The target is a dinitrogenase iron-molybdenum cofactor biosynthesis domain-containing protein from the TACK group.

Target sequence: MGVTVRVAIPTKVPGGLRGEVDEVFSRAPVFTIVDMNDDEPGKVTIIENAAASFSHGAGPVSVKILSDNHVELLLAPEIGVGTSTLLEELGIRYVKVEEGAKVSKLLRELK

Starting minibinder sequence: SIFEFFRREARSARTEKARKAAERFLPLLDLFERILERRERRGARGSARERELELIARHPEDFEGLFRSFREAQ

In silico complex, binder last:
């Protein structure tokens, strides 16, 4: 039985496997959440990022959204030190990817 | 504790503006309490108060923003 990893990607609307990585993690309109079984994508869930419009606290609340959804790995463009520190505190790994990259392509590259 | 103080202040919101601010503020408190719990499971040292202060010192901008947002809504 392979290892299951729950991955989150900040994506432009409408999101999903065909979606593209958004420019800013905490301001992305949605998170595409994918359950990876080894190198194969399984269940795909798209959730709204309610924090995207906050004047304060968008970073921490975005991290809380990932934690509430049991995300283990974030694929996102560059994130701030404060966000990176919070992810570490919560045991969520982070891998930098390029803005605009297609989600399905990124997931194929996770080998 | 510091987090209990903030939670108590949020629960005592009496205006619509303060109540709405509390709705945004409380999730941030939940996040930081979760971090404290994880640190405790990993063997964090010190009293509960010392662990709270250490977390605040590590995340100063987050706590300043948290407190500022709440204070502005009072």
């Amino acid at each position: 039985m392979g290892v299951t990893v729950r991955v989150a990607i900040p994506t432009k609307v409408p999101g999903g496997l065909r979606g593209e990585v958004d420019e800013v993690f905490s301001r992305a309109p949605v998170f595409t959440i994918v359950d990876m079984n080894d190198d194969e994508p399984g269940k795909v869930t798209i959730i709204e990022n309610a924090a995207a419009s906050f004047s304060h606290g968008a970073g921490p609340v975005s991290v809380k959204i990932l934690s509430d959804n049991h995300v283990e790995l974030l694929l996102a463009p560059e994130i701030g030190v404060g966000t990176s520190t919070l992810l570490e505190e919560l045991g969520i790994r982070y891998v930098k990817v390029e803005e605009g990259a297609k989600v399905s392509k990124l997931l194929r590259e996770l080998k | 504790s510091i987090f209990e103080f903030f939670r108590r202040e949020a629960r005592s919101a009496r205006t619509e503006k303060a109540r709405k601010a509390a709705e945004r503020f409380l999730p941030l408190l939940d996040l930081f309490e979760r971090i404290l719990e994880r640190r405790e499971r990993r063997g964090a040292r010190g009293s509960a108060r010392e662990r709270e202060l250490e977390l605040i010192a590590r995340h100063p901008e987050d706590f300043e923003g948290l407190f500022r947002s709440f204070r502005e809504a009072q």

All structures and binding outcomes here are computed predictions, not measurements.

The binder's Ser69, in helix 4, only grazes the target's His56. Is the S69H mutant predicted to retain less affinity than the starting design?

No, it retains about the same. His69 finds no steady partner. The binder's Leu66 picks up the target's His56, while its Leu28 and Phe32 let go of the target's Val61 and Leu86. Position 69 probably contributes little with either side chain, and the starting sequence remains the working design.

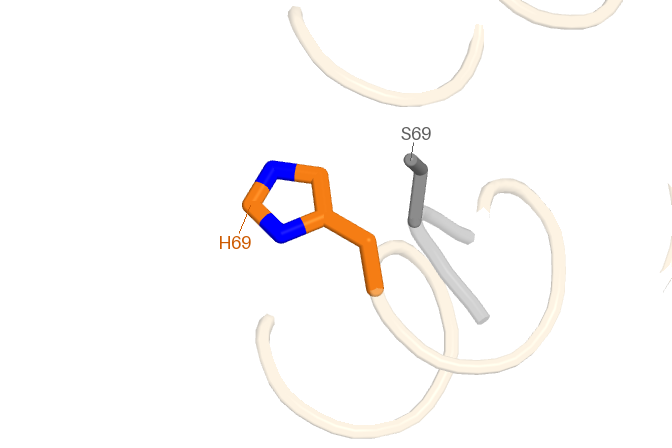
S69H, with the old binder laid onto the new pose and no target residue near enough to draw; in close-ups the old side chain is gray, the new one orange and target residues blue. Throughout, dashed lines are the polar contacts of just the one model drawn; the text counts only contacts that most of the models share.

Arg34, in binder helix 2, forms a salt bridge with the target's Asp68, hydrogen-bonds to Ser67 and rests on Leu90, though it also lies near the like charge of Lys64. Does R34L make the modelled binder stick better?

No, predicted binding gets worse, and the swap is dropped. The mutant has no reliable pose from which to read contacts. Leucine offers neither a charge nor a side-chain hydrogen bond, so the polar links probably matter more than relief from the nearby lysine.

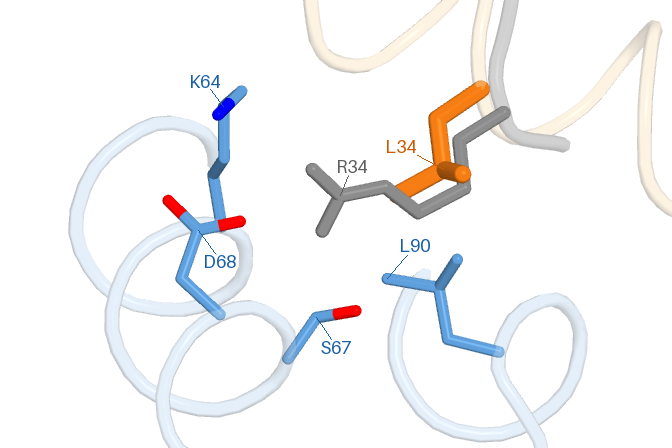
R34L, with the target's Lys64, Ser67, Asp68 and Leu90.

Also in helix 2, the binder's Leu31 sits against the target's Pro60, Lys64 and Leu90, while its Arg38 lies on Leu90 and hydrogen-bonds to the backbone of Glu89 and Leu90. Would L31I/R38Y likely compromise the binder's hold?

Yes, the predicted hold is far weaker, and neither swap is kept. The binder cannot be placed with confidence. Isoleucine branches closer to the backbone and may fit leucine's site poorly, and tyrosine lacks arginine's flexible reach toward backbone oxygens. Either or both could be responsible.

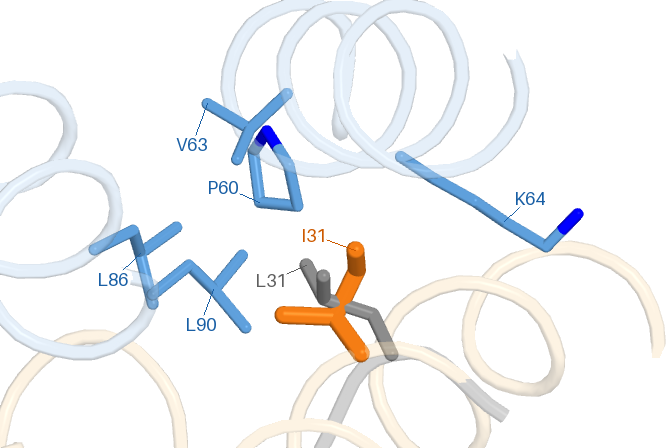
L31I from the double mutant, with the target's Pro60, Val63, Lys64, Leu86 and Leu90.

Phe6, in binder helix 1, has no steady contact with the target. Would F6Y disrupt binding in the model?

No, it greatly enhances predicted binding, and this mutant becomes the working design. Tyr6 makes no steady contact either. Elsewhere, the binder's Pro27 gains the target's Val61, Leu31 gains Leu86 and His59 gains Gly82, while Leu28 loses Val61 and Phe32 loses Leu86. The added hydroxyl may act indirectly by adjusting how the binder's helices sit, but the contacts do not establish a cause.

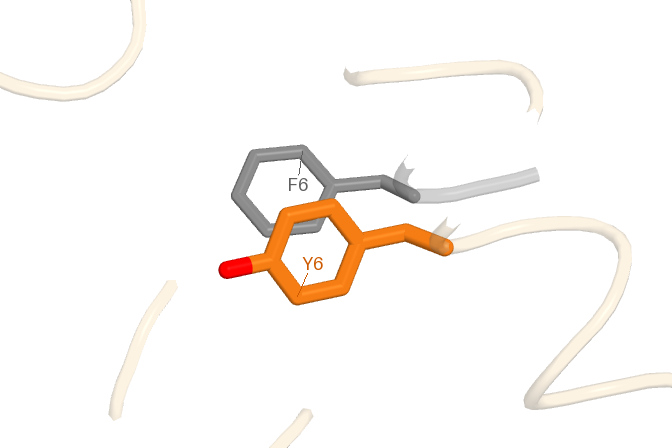
F6Y, with no target residue close enough to be drawn.

The binder's Arg34 still engages the target's Ser67, Asp68 and Leu90, close to Lys64. Would R34A make a stronger or a weaker candidate in the model?

Far weaker, it seems, so arginine stays. Ala34 only brushes Leu90, and the polar links are gone. The binder's Arg42 also loses its salt bridge to the target's Glu89, its Asp62 loses a hydrogen bond to Gly57, and its His59 shifts from Gly82 to Thr85. Since leucine fares poorly too, this site appears to need a long, charged hydrogen-bond donor.

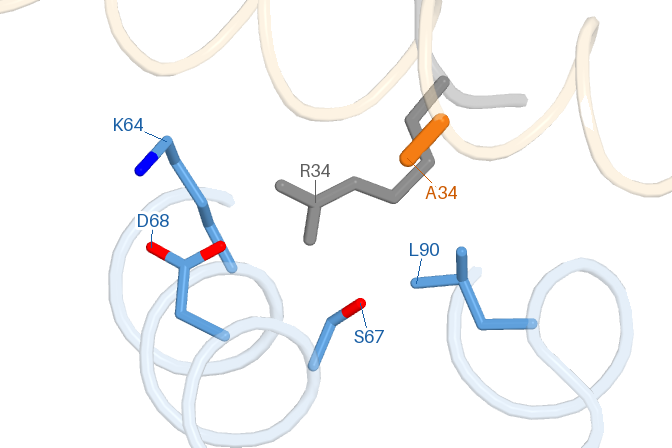
R34A, with the target's Lys64, Ser67, Asp68 and Leu90.

Ser69 of the binder remains in glancing contact with the target's His56. Does S69R improve predicted binding?

No, it makes it far worse, and the swap is discarded. Arg69 does hydrogen-bond to His56 and lie against it, so the contacts do not explain the decline. Histidine was tolerated here in the starting design, which suggests a cost from arginine's length or charge. A new contact is no guarantee of a better design.

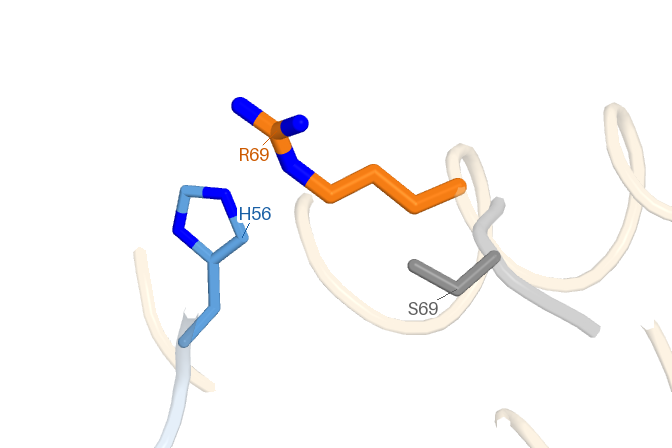
S69R, with the target's His56.

Asp30, in binder helix 2, leans on the target's Lys64. Is the D30S mutant expected to retain less affinity than the working design?

Yes, it is predicted to retain less, so aspartate stays. Ser30 still touches Lys64, leaving no obvious gap. Although aspartate makes no modelled salt bridge here, its negative charge may suit the lysine and offset the binder's nearby Arg34.

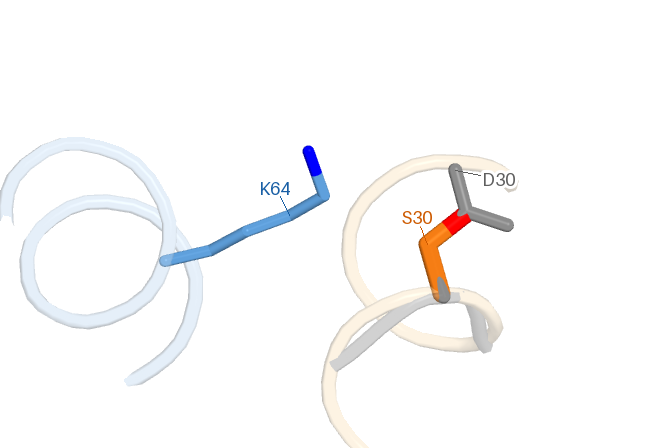
D30S, with the target's Lys64.

The binder's Leu31 now nestles among the target's Pro60, Lys64, Leu86 and Leu90, and its loop residue His59 touches Gly82 and Leu86. Does L31A/H59V help the modelled binder stick?

No, predicted binding is far worse, and the working design stands. No dependable pose emerges. Both swaps shrink side chains that meet Leu86, plausibly leaving a hydrophobic surface poorly covered. Both mutants that replace Leu31 do badly, but each carries another swap, so its own share is unknown.

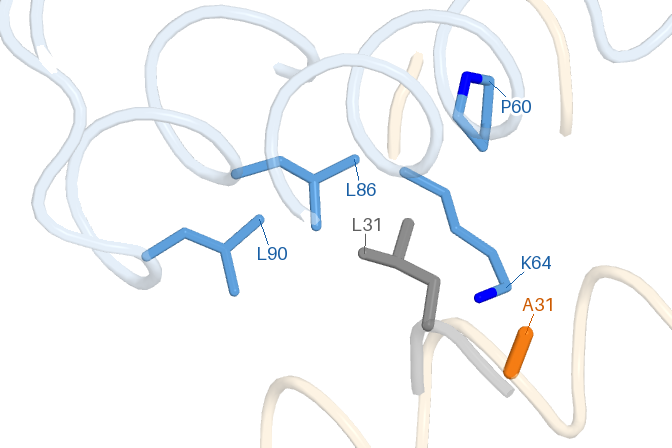
L31A from the double mutant, with the target's Pro60, Lys64, Leu86 and Leu90.

Along binder helix 2, Arg24 rests on the target's Phe54, and Arg39 forms a salt bridge with Glu89. Would R24H/R39H likely compromise the hold?

Yes, the predicted hold weakens greatly, and both arginines stay. His24 keeps touching Phe54, but His39 has no steady partner. The binder's Arg42 also leaves Glu89 and its Asp62 leaves Gly57, while Arg34 and His59 add packing on the target's Ser67 and Thr85. Short, mostly neutral histidine is probably a poor partner for Glu89, though the swap at 24 may contribute.

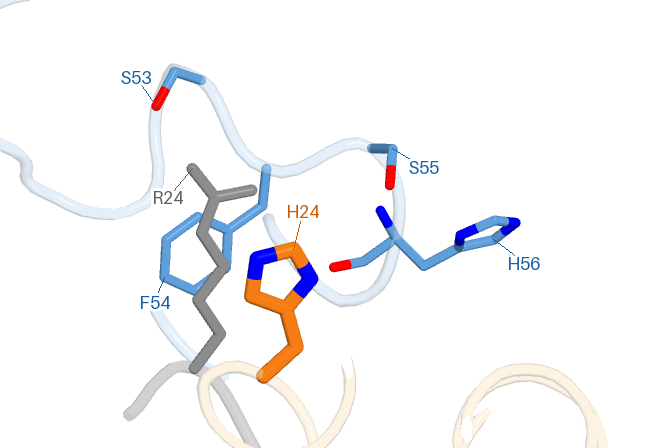
R24H from the double mutant, with the target's Ser53, Phe54, Ser55 and His56.

Ser12, in binder helix 1, makes no steady target contact, whereas Pro27 in helix 2 meets the target's Val61 and Lys64. Would S12G/P27L disrupt binding in the model?

No, it enhances predicted binding, and both swaps enter the working design. Gly12 stays out of contact, Leu27 keeps Val61 and Lys64, and the binder's Leu66 gains the target's Gly57. Leucine may cover this patch better and, unlike proline, can donate a backbone hydrogen bond within its helix. Neither swap is tested alone, so the credit belongs to the pair.

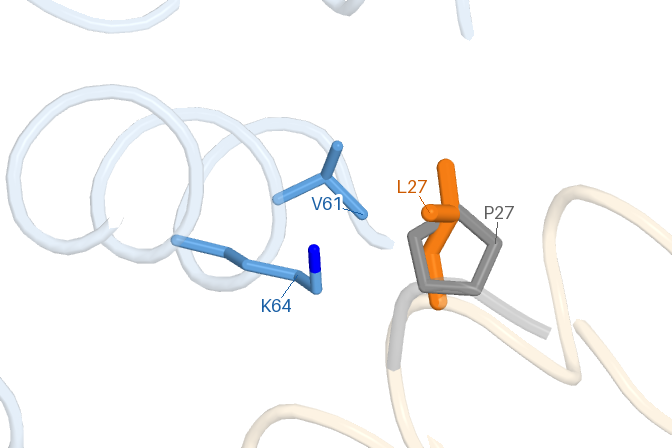
P27L from the double mutant, with the target's Val61 and Lys64.

The binder's Leu27 now covers the target's Val61 and Lys64. Its Asp62, in helix 4, touches Gly57 and Pro60 and hydrogen-bonds to the Gly57 backbone. Would L27W/D62L be a stronger or a weaker candidate in the model?

Much weaker, it seems, and it is set aside. Trp27 extends to the target's Ile65, while Leu62 keeps only Pro60. The binder's Leu31 gains Val63 and its His59 trades Gly82 for Thr85, but Leu28 loses Pro60 and Arg42 loses Glu89. The bulky ring may displace the binder, the missing hydrogen bond may loosen it, or both.

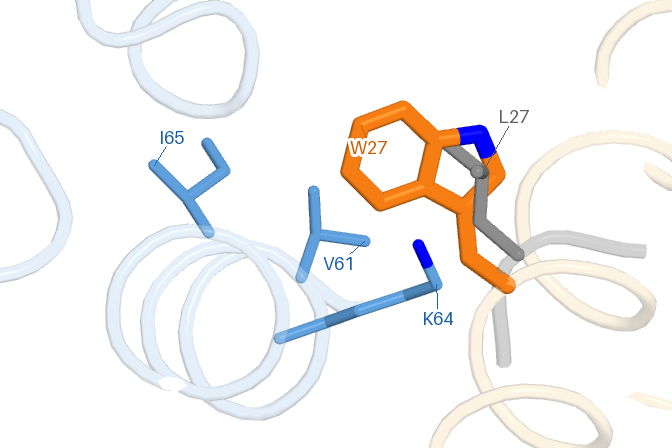
L27W from the double mutant, with the target's Val61, Lys64 and Ile65.

His59, in a binder loop, lies against the target's Gly82 and Leu86. Does H59Y improve predicted binding?

Yes, and the mutant becomes the working design. Tyr59 keeps both neighbors and adds a hydrogen bond to the Gly82 backbone, although the binder's Leu66 slips off the target's Gly57. A ring that covers Leu86 while reaching the backbone with a polar tip probably suits this spot. Valine, tried earlier alongside L31A, offers neither ring nor tip.

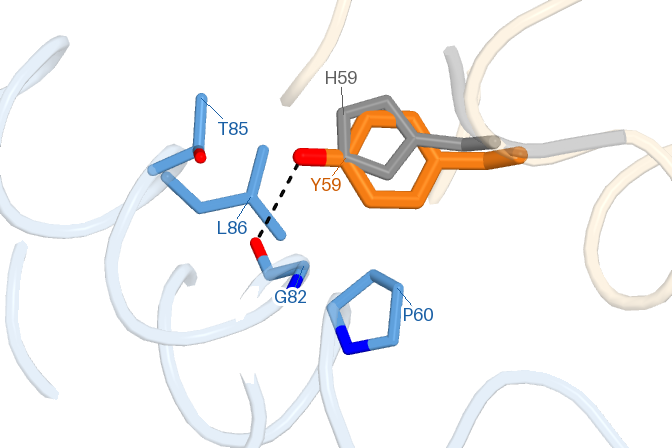
H59Y, with the target's Pro60, Gly82, Thr85 and Leu86.

Leu66, in binder helix 4, sits against His56 in a target loop. Is the L66R mutant predicted to retain less affinity than the working design?

Yes, far less, so it is not adopted. Arg66 merely skims Gly57. The binder's Phe32 regains the target's Leu86, but Leu28 loses Pro60, Leu31 loses Leu86 and Arg42 loses Glu89. A long, charged side chain seems to replace leucine's compact packing poorly, with effects that spread across the interface.

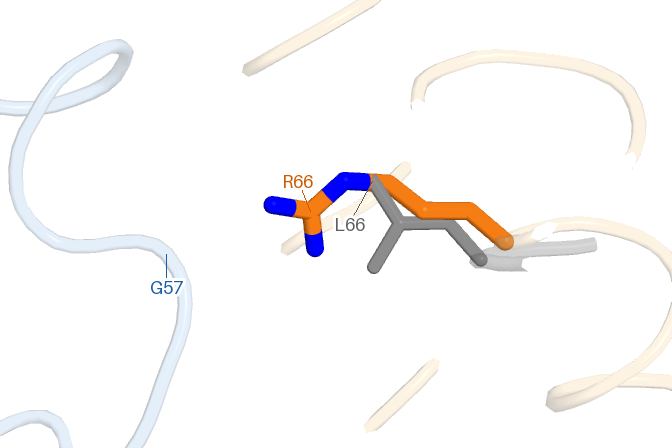
L66R, with the old binder laid onto the new pose and the target's Gly57 drawn.

With the binder's Leu66 still resting on the target's His56, does L66Y make the modelled binder stick better?

No, predicted binding is far worse, and leucine is retained. Tyr66 lies against His56 and Gly57 and hydrogen-bonds to the backbone of both. However, the binder's Leu31 loses the target's Leu86, Arg58 in helix 3 loses its salt bridge to Glu89, and Tyr59 loses its hydrogen bond to Gly82. Accommodating the ring may pull the binder away from more valuable contacts.

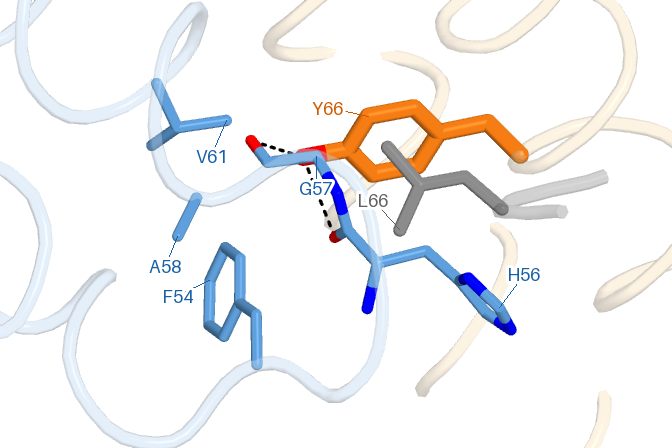
L66Y, with the target's Phe54, His56, Gly57, Ala58 and Val61.

Asparagine is close in size to the binder's Leu66, which touches the target's His56. Would L66N likely compromise the hold?

Yes, the predicted hold is much weaker, and the swap is dropped. Asn66 hardly reaches His56. The binder's Leu27 and Phe32 gain the target's Phe54 and Leu86, but Leu31 loses Leu86 and Asp62 no longer packs against Gly57. All three replacements at 66 cost Leu31 the same contact, suggesting that a medium-sized nonpolar residue here helps seat the whole binder.

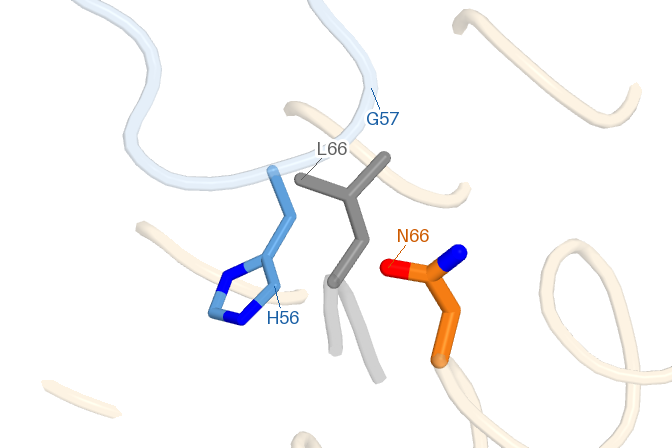
L66N, with the target's His56 and Gly57.

Arg42, in binder helix 2, forms a salt bridge with the target's Glu89. Would R42H disrupt binding in the model?

No, predicted binding looks about the same, and the working design is unchanged. His42 has no steady contact, and the binder's Arg38 loses its hydrogen bond to the target's Leu90 backbone. With the binder's Arg39 and Arg58 still paired to Glu89, this salt bridge is probably dispensable. Its loss in earlier mutants may therefore have been a symptom more than a cause.

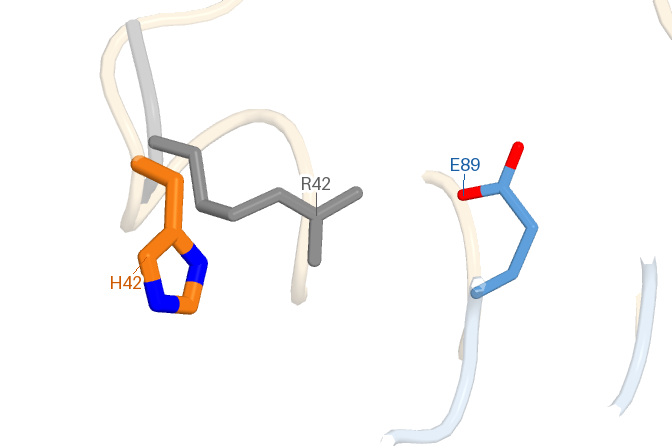
R42H, with the target's Glu89.

The best design overall carries F6Y/S12G/P27L/H59Y. It has a confidently modelled interface and is predicted to bind far better than the starting design.

Final sequence: SIFEFYRREARGARTEKARKAAERFLLLLDLFERILERRERRGARGSARERELELIARYPEDFEGLFRSFREAQ

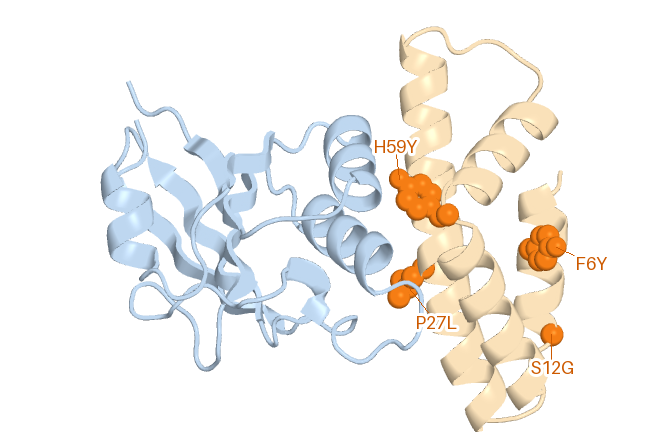
The whole final complex, with the target in pale blue, the binder in pale orange and the side chains that differ from the start as orange spheres.

The predictions favor a binder that covers the target's Pro60, Val61, Leu86 and Leu90 with aliphatic side chains: leucines at binder positions 27, 28 and 31 and isoleucine at 35. Around these, they favor Arg34 facing the target's Ser67 and Asp68, Asp30 beside Lys64, and Tyr59 reaching the Gly82 backbone. Leu66 suits the target's His56 loop, and Tyr6 helps from outside the interface. Mutants with paired swaps give less certain support for Arg24 on Phe54, Arg38 and Arg39 near Glu89, and Asp62 at Gly57, while Arg42 appears replaceable.

The predictions argue against nonpolar residues at binder position 34, serine at 30, arginine at 69, and charged, polar or aromatic replacements at 66. They also caution against shrinking Leu31 or enlarging Leu27, and against local hydrogen bonds gained at the expense of the wider fit.